The starting design is an antibody Fv directed at vitellogenin-1 (vit-1), a yolk protein precursor from Caenorhabditis elegans. It has no well-defined position on the target, so none of its contacts can be trusted. All structures here are predictions, and every shift in binding is a computational model's judgement of a predicted interface, not a measurement.

Target: SVCKVQKNQIRTFDDVLYNTPLTTCYSLIAKDCSEEPTFAVLSKKTEKNSEEMIIKVIRGEQEIVAQLQNEEIRVKVDGKKILSEDYSAHQIERLGESDIVIELPEGEVRFDGYTIKTQLPSYSRKNQLCGLCGNNDDESTNEFYTSDNTETKDIEEFHRSYLLKNEECE

Starting design: VH: EVQLVQSGAEVKKPGSSVKVSCKASGGTFSNYAISWVRQAPGQGLEWMGVIVPIFGTANYAQKFQGRVTITADESTSTAYMELSSLRSEDTAVYYCARGKYRGSYFDYWGQGTLVTVSS VL: NFMLTQPHSVSESPGKTVTISCTRSSGSIASYYVQWYQQRPGSAPTTVIYEDNQRPSGVPDRFSGSIDSSSNSASLTISGLKTEDEADYYCQSYDSSTHWVVFGGGTKLTVL

A model of the two together, with the target as the first chain:
């Protein structure tokens, strides 16, 4: 199953579509919320009124940050700028000038600066996923669980629970 | 303005443990990388390990693997470093330091916590 | 597993320029960003250079950083030396293959 984030909309792993404008603060898109997390995907807008995003993927012991700069995807791994000829050494694939795939332990994230597609297996997840993409439990009726695992029908409360506000963003 | 405020100095006996806290005031650090760095008297800086609180797991320098535990409490914006089986050579000032991600520079440092290990 | 080697001490007169070196023992210095920290006696370190040659807000432009791939080293250059520049200086790099932060041994700068 795939979660898609673009143009102030999210289509969850369980195919639920809702509007939630991202901000210049990072929001948690999807995370392995088991007792031994293997990945997290976060995203923020580059500017208040932009559809362009910055993605952060935490994968095991690595942090990957990617964004468009001058119509080309720029990638940092643990703070180091990575050139496209070195992407494969970091389990990253370049699909085009502005389009990359970042491997996850059992899936992948595709990113082009404007769209984030997170693809994970659609089966055997025991509600251990969390974030704005939902829990991937193949049920659309229980998709809105806050970060403290409380069910809500308030989309703004749901979004706020995964928003990482700090002194550097709004 | 962000400040990293650490717990006060401690005097410990060999074989015991110490737990040092590091609280972010004026900000949060759930999506930051929090490192612990120590400095023995008259010596240089020595990195001990790092945690990214939103991810919830820590990485440790090989020298400290098995003796150090780094944790974080997101609700209080506080990181902790616990060092066990203390020896006299563990006498040092222990710093916490914040970076925007793993591998970034440290943009803020705590004031340091002196831990003295003596019999 | 690599080391960053710095001179133990350097000294220079006020108004002059000093350069502190940081040599990487294995692997390329250019593969990872280098940071520089200043530490005055009794105080926590503060950042003076990040990402090879960038200055944080508030750091004077007389501090500069550079990378020399041919000598496999980084350098911190301080021009127009002032007595308040007297401190210990540490370079630092990161190795994503081992996920370790490595500090140089430190350099004591004396301004005479």
């Amino acid at each position: 199953s795939v979660c898609k984030v673009q143009k102030n909309q999210i289509r969850t792993f369980d195919d639920v579509l809702y509007n939630t404008p991202l901000t210049t603060c990072y929001s948690l898109i999807a995370k392995d919320c088991s007792e031994e997390p293997t990945f997290a995907v976060l995203s923020k807008k580059t500017e208040k009124n932009s559809e362009e995003m910055i993605i952060k993927v935490i994968r095991g012991e690595q942090e990957i940050v990617a964004q468009l700069q001058n119509e080309e995807i720029r990638v940092k791994v643990d703070g180091k700028k990575i050139l496209s000829e070195d992407y494969s050494a970091h389990q990253i694939e370049r699909l085009g000038e502005s389009d990359i795939v970042i491997e996850l332990p059992e899936g992948e994230v595709r990113f082009d600066g404007y769209t984030i597609k997170t693809q994970l297996p659609s089966y055997s997840r025991k509600n251990q996923l969390c974030g704005l993409c939902g829990n991937n439990d193949d049920e659309s009726t229980n998709e809105f669980y806050t970060s403290d695992n409380t069910e809500t029908k308030d989309i703004e409360e749901f979004h706020r629970s995964y928003l990482l506000k700090n002194e550097e963003c709004e | 303005e962000v400040q990293l405020v650490q717990s006060g100095a401690e005097v410990k006996k060999p074989g015991s443990s110490v737990k040092v806290s590091c609280k972010a005031s004026g900000g949060t650090f759930s999506n930051y990388a929090i490192s612990w760095v120590r400095q023995a008297p008259g010596q240089g800086l020595e990195w001990m390990g790092v945690i990214v609180p939103i991810f919830g797991t820590a990485n440790y320098a090989q020298k400290f693997q098995g003796r150090v535990t780094i944790t974080a409490d997101e609700s209080t914006s506080t990181a902790y470093m616990e060092l066990s089986s203390l020896r006299s050579e563990d006498t040092a000032v222990y710093y916490c330091a914040r970076g925007k991600y793993r591998g970034s520079y440290f943009d803020y440092w705590g004031q340091g916590t002196l831990v003295t290990v003596s019999s | 597993n690599f080391m960053l080697t710095q001179p133990h001490s350097v000294s220079e007169s006020p108004g002059k320029t000093v350069t502190i070196s940081c040599t990487r023992s294995s692997g390329s210095i250019a593969s990872y960003y280098v940071q520089w920290y200043q530490q005055r006696p009794g105080s926590a370190p503060t950042t003076v250079i990040y990402e090879d040659n960038q200055r944080p807000s508030g750091v004077p432009d007389r501090f500069s950083g550079s990378i020399d791939s041919s000598s496999n080293s980084a350098s911190l250059t301080i021009s127009g030396l002032k007595t308040e520049d007297e401190a210990d200086y540490y370079c630092q790099s990161y190795d994503s293959s081992t996920h370790w932060v490595v500090f140089g041994g430190g350099t004591k700068l004396t301004v005479l």

Residues are numbered sequentially along each chain, not by an antibody scheme. Each trial modifies the best design so far, called the reference, and is compared with it.

## Trial 1: CDR-H1 and CDR-H2

Heavy-chain Gly27Tyr and Val52Ile are expected to leave binding as poor as before. One adds an aromatic ring to CDR-H1 and the other lengthens a hydrophobic side chain in CDR-H2, but the antibody still finds no definite site. Neither is kept.

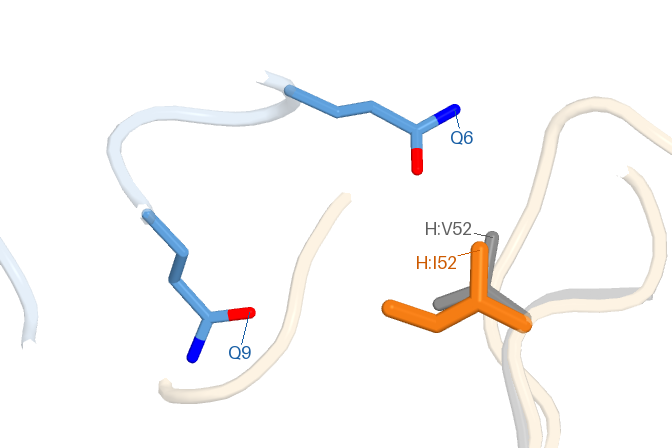
Heavy-chain Val52Ile near target Gln6 and Gln9, with the old binder overlaid on the new pose; close-ups show the old side chain gray, the new one orange and target residues blue. Only one of the repeated predictions is pictured each time, with dashes for its possible hydrogen bonds; some don't hold up in repeat predictions, and the text doesn't count them.

## Trial 2: A ring in CDR-H3

With heavy-chain Tyr101Trp, the design is expected to be an equally poor binder. Tryptophan offers more nonpolar surface than tyrosine, yet the placement is uncertain with either ring. The starting design remains the reference.

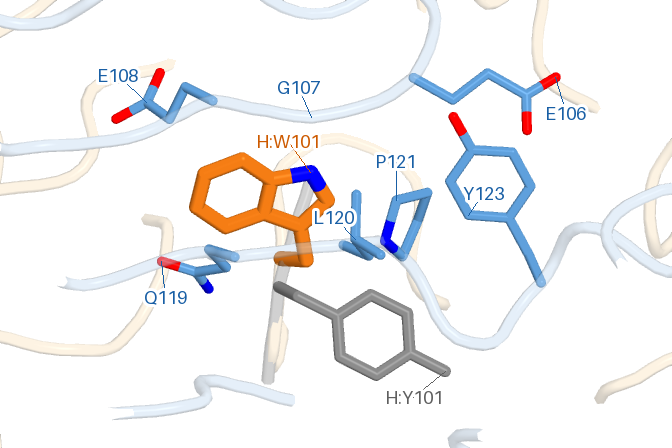
Heavy-chain Tyr101Trp near target Glu106, Glu108, Pro121 and Tyr123, with the old binder overlaid on the new pose.

## Trial 3: Heavy-chain positions 30 and 52

Heavy-chain Ser30Asp, paired with Val52Ile, brings no expected improvement in affinity. A negative charge at this point in CDR-H1 leaves the antibody unsettled, with no reliable contacts to interpret, and both changes are dropped.

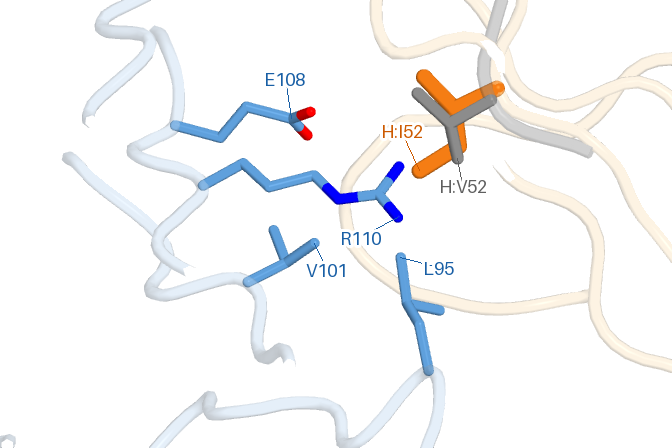
Heavy-chain Val52Ile near target Leu95, Val101, Glu108 and Arg110, with the old binder superimposed on the new pose.

## Trial 4: CDR-H1 and CDR-L1

Heavy-chain Asn31Asp and light-chain Tyr32Asn are expected to enhance affinity greatly. The antibody now takes up a definite position. Heavy-chain Asp31 rests against target Tyr26 and forms a salt bridge with target Lys56, while light-chain Asn32 just grazes target Lys80.

Aspartate is about the size of asparagine but carries the charge to pair with lysine, so it plausibly anchors the loop. Removing the bulky light-chain tyrosine may also let the antibody approach. The trial cannot separate these effects, and both changes enter the reference.

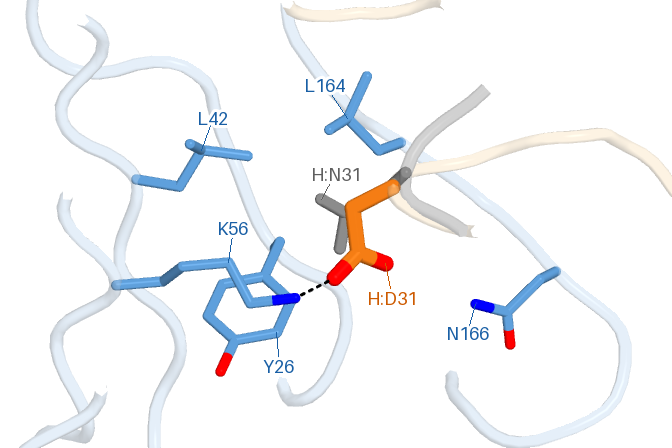
Heavy-chain Asn31Asp with target Tyr26, Leu42, Lys56, Leu164 and Asn166.

## Trial 5: A hydroxyl in CDR-H2

Heavy-chain Phe55Tyr is expected to reduce affinity slightly. The phenylalanine lies against target Pro37, Thr38, Phe39 and Ile58, and its backbone hydrogen-bonds to target Lys31. Tyrosine keeps all this, reaches target Ala40 and hydrogen-bonds to the backbone of target Pro37 and Gly60. Heavy-chain Asn59 also gains a bond to target Glu61.

These added contacts do not explain the loss. Possibly, stripping water from the hydroxyl in a fairly nonpolar site costs more than the new bonds repay. Phenylalanine stays.

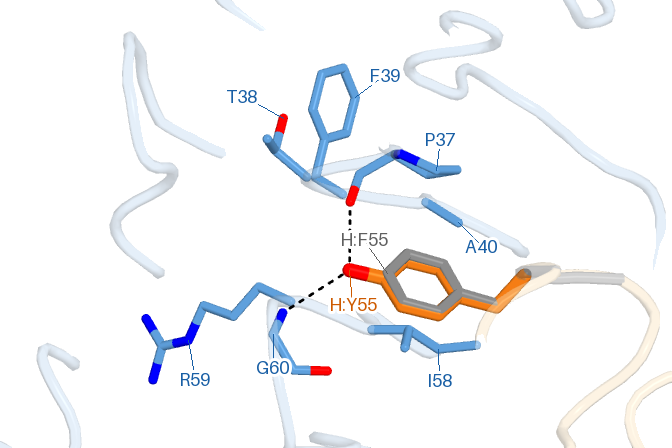
Heavy-chain Phe55Tyr among target Pro37, Thr38, Phe39, Ala40, Ile58 and Gly60.

## Trial 6: Three loops

Combining heavy-chain Asp31Thr and Val52Ile with light-chain Asn32Tyr is expected to give a far weaker binder. The defined pose disappears. Threonine cannot form aspartate's salt bridge with target Lys56, and tyrosine restores bulk where asparagine skimmed target Lys80. Either could be responsible, and a contribution from heavy-chain position 52, beside target Ile58 and Glu63, cannot be excluded. The reference stands.

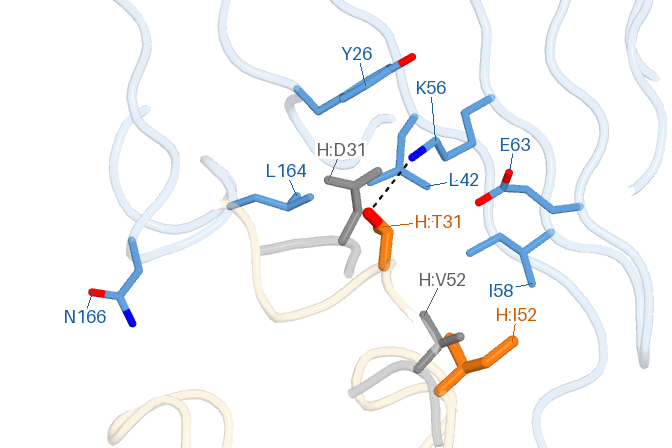
Heavy-chain Asp31Thr and Val52Ile with target Tyr26, Lys56, Ile58 and Glu63.

## Trial 7: Proline, serine and histidine

Heavy-chain Thr28Pro and Gly99Ser, together with light-chain Asn32His, are expected to make a stronger binder. Light-chain His32 leans on target Lys80 more fully than asparagine does and hydrogen-bonds to the backbone of target Asp78. Heavy-chain Pro28 gives up threonine's bond to the backbone of target Lys165 and only brushes that residue and Asn166. Heavy-chain position 99 makes no lasting target contact either way.

CDR-H3 contacts shift too. Heavy-chain Tyr101 trades target Asp78 for Lys56 and Val65, and the backbone of heavy-chain Arg102 bonds to target Glu63. Target Glu168 loses a hydrogen bond from heavy-chain Tyr32 but is relieved of the nearby negative charge of heavy-chain Asp107. Adding proline and replacing glycine both restrict a backbone, which may steady the loops, but no single change can be credited. All three are carried forward.

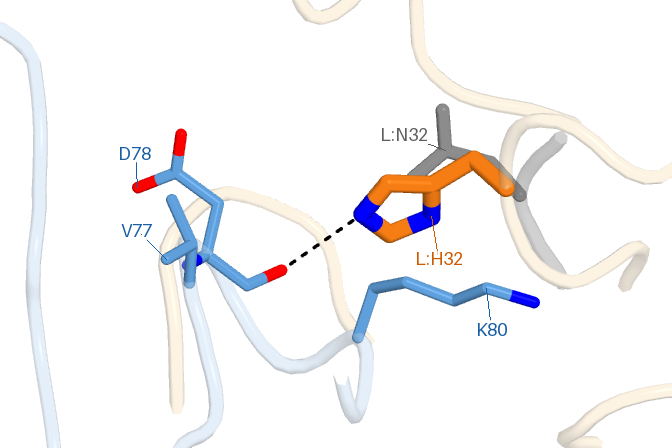
Light-chain Asn32His beside target Val77, Asp78 and Lys80.

## Trial 8: Both CDR3 loops

Heavy-chain Tyr101Met and Arg102Asn, with light-chain His99Phe, are expected to reduce affinity sharply. The antibody can no longer be placed reliably. In the reference, heavy-chain Tyr101 lies against target Lys56, Val65 and Gly79. Heavy-chain Arg102 forms a salt bridge with target Glu63 and bonds to the backbone of target Gly60 and Glu61, while light-chain His99 also contacts Glu61.

Asparagine lacks arginine's reach and charge, phenylalanine offers an acidic patch no polar partner, and methionine lacks a flat ring. Any of these could matter, and none is retained.

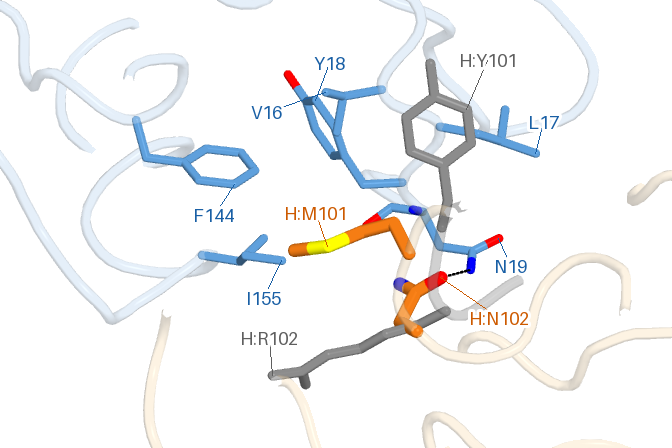
Heavy-chain Tyr101Met and Arg102Asn near target Val16, Leu17, Tyr18 and Phe144, with the old binder overlaid on the new pose.

## Trial 9: CDR-H2 and CDR-L1

After heavy-chain Val52Ile and light-chain His32Asn, expected affinity is about the same. The longer isoleucine sits against target Ile58 and Glu63, which valine hardly reaches. Asparagine, however, loses the bond to target Asp78 and most of the contact with Lys80. These effects may cancel, as may several contacts exchanged elsewhere in the heavy chain. The reference is unchanged.

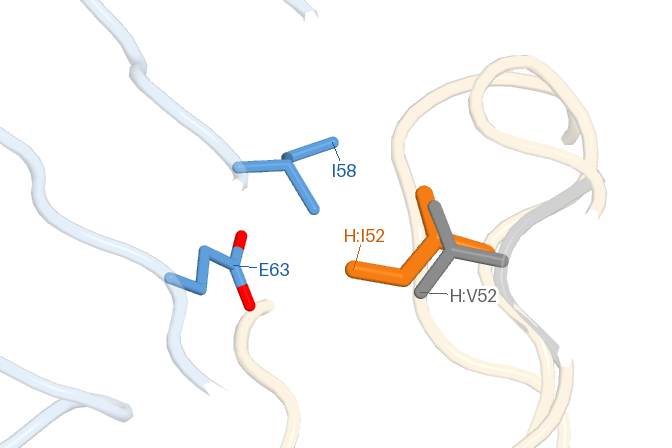
Heavy-chain Val52Ile beside target Ile58 and Glu63.

## Trial 10: Alanine and asparagine

Heavy-chain Val50Ala with light-chain His32Asn is expected to bind about as well as the reference. Heavy-chain position 50 has no persistent target contact, though in this variant nearby Val52 settles onto target Ile58. Asparagine again gives up the bond to target Asp78, suggesting that this bond is dispensable or can be compensated. Neither change is adopted.

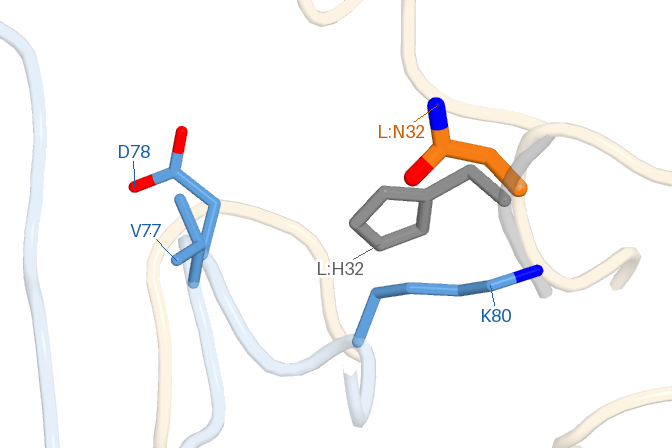
Light-chain His32Asn with target Val77, Asp78 and Lys80.

## Trial 11: Two changes in each chain

Heavy-chain Val52Ile and Tyr105Ala join light-chain His32Asn and Thr98Asn, with little expected effect on affinity. The trade seen in trial 9 recurs: closer contact with target Ile58 and Glu63, and less from light-chain position 32 to target Asp78 and Lys80. Heavy-chain position 105 does not consistently meet the target, and light-chain position 98 only skims target Glu61 with either side chain, which may explain their tolerance. The reference holds.

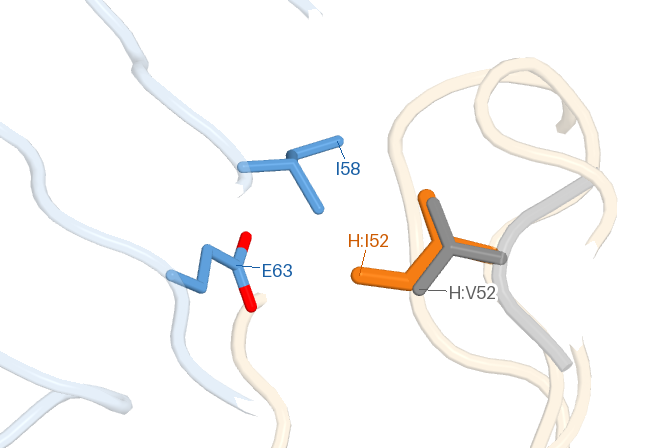
Heavy-chain Val52Ile next to target Ile58 and Glu63.

## Trial 12: CDR-H2 and CDR-H3

Heavy-chain Val50Ala, Val52Ile and Tyr105Ala are expected to enhance affinity slightly. Ile52 makes nonpolar contact with target Ile58, while neither alanine engages the target steadily. Heavy-chain Tyr101 exchanges target Lys56 for Glu63, heavy-chain Arg102 reaches target Asp78, and light-chain Tyr33 leaves target Gly79.

In trials 9 to 11, each of these changes comes with light-chain His32Asn. Here the histidine remains, so the small gain may reflect better CDR-H2 packing without a sacrifice in CDR-L1. This design becomes the reference.

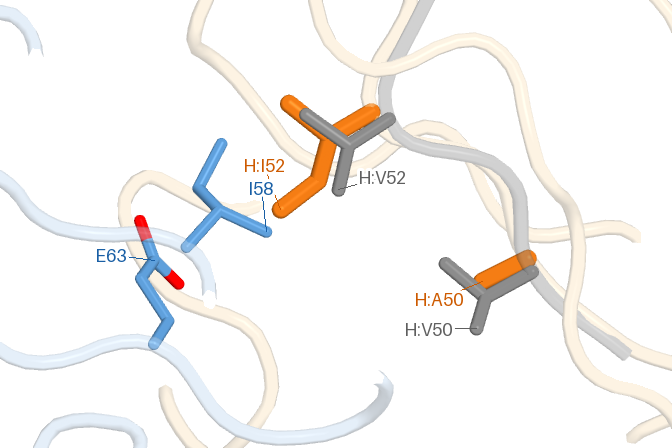
Heavy-chain Val52Ile and Val50Ala with target Ile58 and Glu63.

## Trial 13: A ring in CDR-H2

Heavy-chain Ile52Phe is expected to produce a much weaker binder. Isoleucine fits against target Ile58, whereas phenylalanine leaves the whole antibody without a dependable pose. Since both valine and isoleucine are accommodated, the likely problem is a rigid ring too large for the space. Isoleucine stays.

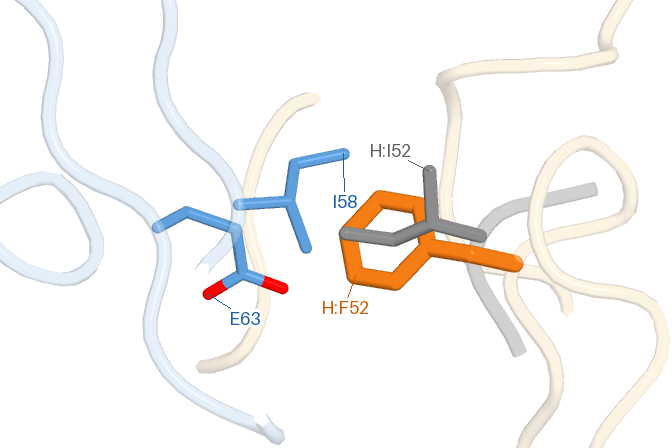
Heavy-chain Ile52Phe beside target Ile58 and Glu63.

## Trial 14: A charge in CDR-L1

Light-chain Ala30Glu leaves expected affinity essentially unchanged. This position hydrogen-bonds to target Lys80 through its backbone, which either residue can do, and the glutamate forms no salt bridge. An opposite charge nearby seems to offer little unless the side chains actually meet. Alanine is retained.

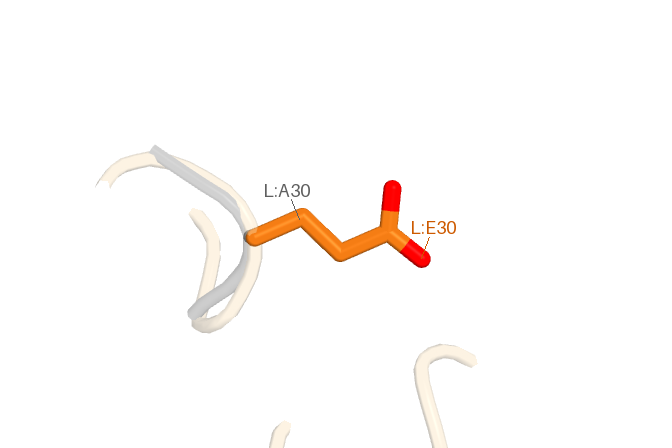
Light-chain Ala30Glu, with no target residue close enough to be drawn.

## Trial 15: Two isoleucines and an asparagine

Heavy-chain Pro28Ile and Tyr108Ile, with light-chain His32Asn, are expected to reduce affinity. In the current reference, heavy-chain Pro28 rests against target Asn166 and Glu168, and isoleucine keeps only Asn166. In the same loop, Gly27 loses its backbone bond to target Glu167, and Asp31 trades target Tyr26 for Leu164. Light-chain Asn32 again loses the bond to target Asp78, while heavy-chain position 108 makes no sustained contact.

Because light-chain His32Asn is tolerated in other combinations, a disturbed CDR-H1 is a reasonable suspect, though it is not tested alone. All three changes are discarded.

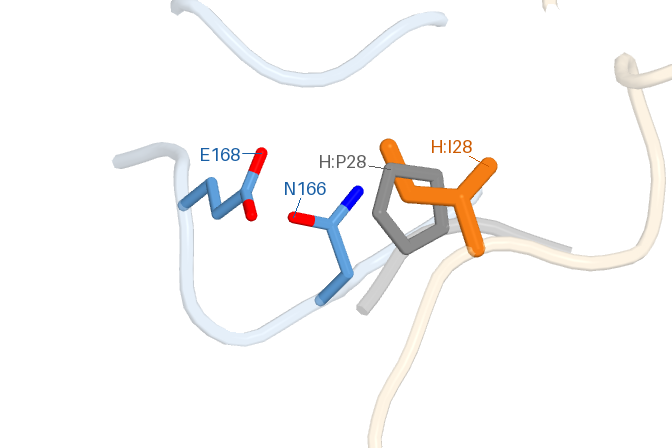
Heavy-chain Pro28Ile with target Asn166 and Glu168.

## The resulting design

The best design overall comes from trial 12. It carries heavy-chain Thr28Pro, Asn31Asp, Val50Ala, Val52Ile, Gly99Ser and Tyr105Ala, plus light-chain Tyr32His. Its interface is confidently predicted, and it is expected to be a far stronger binder than the starting design.

Final design: VH: EVQLVQSGAEVKKPGSSVKVSCKASGGPFSDYAISWVRQAPGQGLEWMGAIIPIFGTANYAQKFQGRVTITADESTSTAYMELSSLRSEDTAVYYCARSKYRGSAFDYWGQGTLVTVSS VL: NFMLTQPHSVSESPGKTVTISCTRSSGSIASHYVQWYQQRPGSAPTTVIYEDNQRPSGVPDRFSGSIDSSSNSASLTISGLKTEDEADYYCQSYDSSTHWVVFGGGTKLTVL

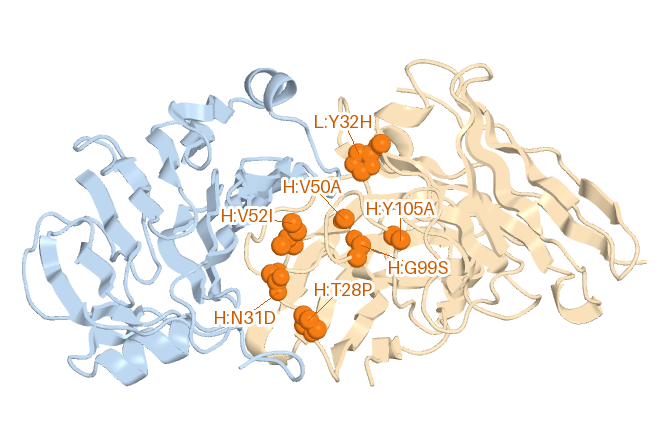
The whole final complex, with the target pale blue, the binder pale orange and side chains that differ from the start as orange spheres.

In CDR-H1, the predictions favor aspartate at heavy-chain position 31, facing target Lys56, and proline at position 28, beside target Asn166 and Glu168. In CDR-H2 they favor hydrophobic side chains of the appropriate size: heavy-chain Ile52 against target Ile58, Ile54 against target Leu28 and Leu42, and Phe55 along target Pro37 to Phe39.

Around target Glu61, Glu63 and Asp78, the favored design presents an aromatic ring and a long positive side chain, heavy-chain Tyr101 and Arg102, supported by hydrogen bonds from light-chain Tyr94 and His99. Beside target Lys80, light-chain position 32 suits histidine and tolerates asparagine. Most of these preferences rest on grouped changes or on modelled contacts alone.

The predictions argue directly against phenylalanine at heavy-chain position 52 and, mildly, against tyrosine at position 55. They also disfavor losing heavy-chain Asp31 while restoring light-chain Tyr32, and replacing heavy-chain Tyr101, Arg102 and light-chain His99 together with side chains that lack their polar groups.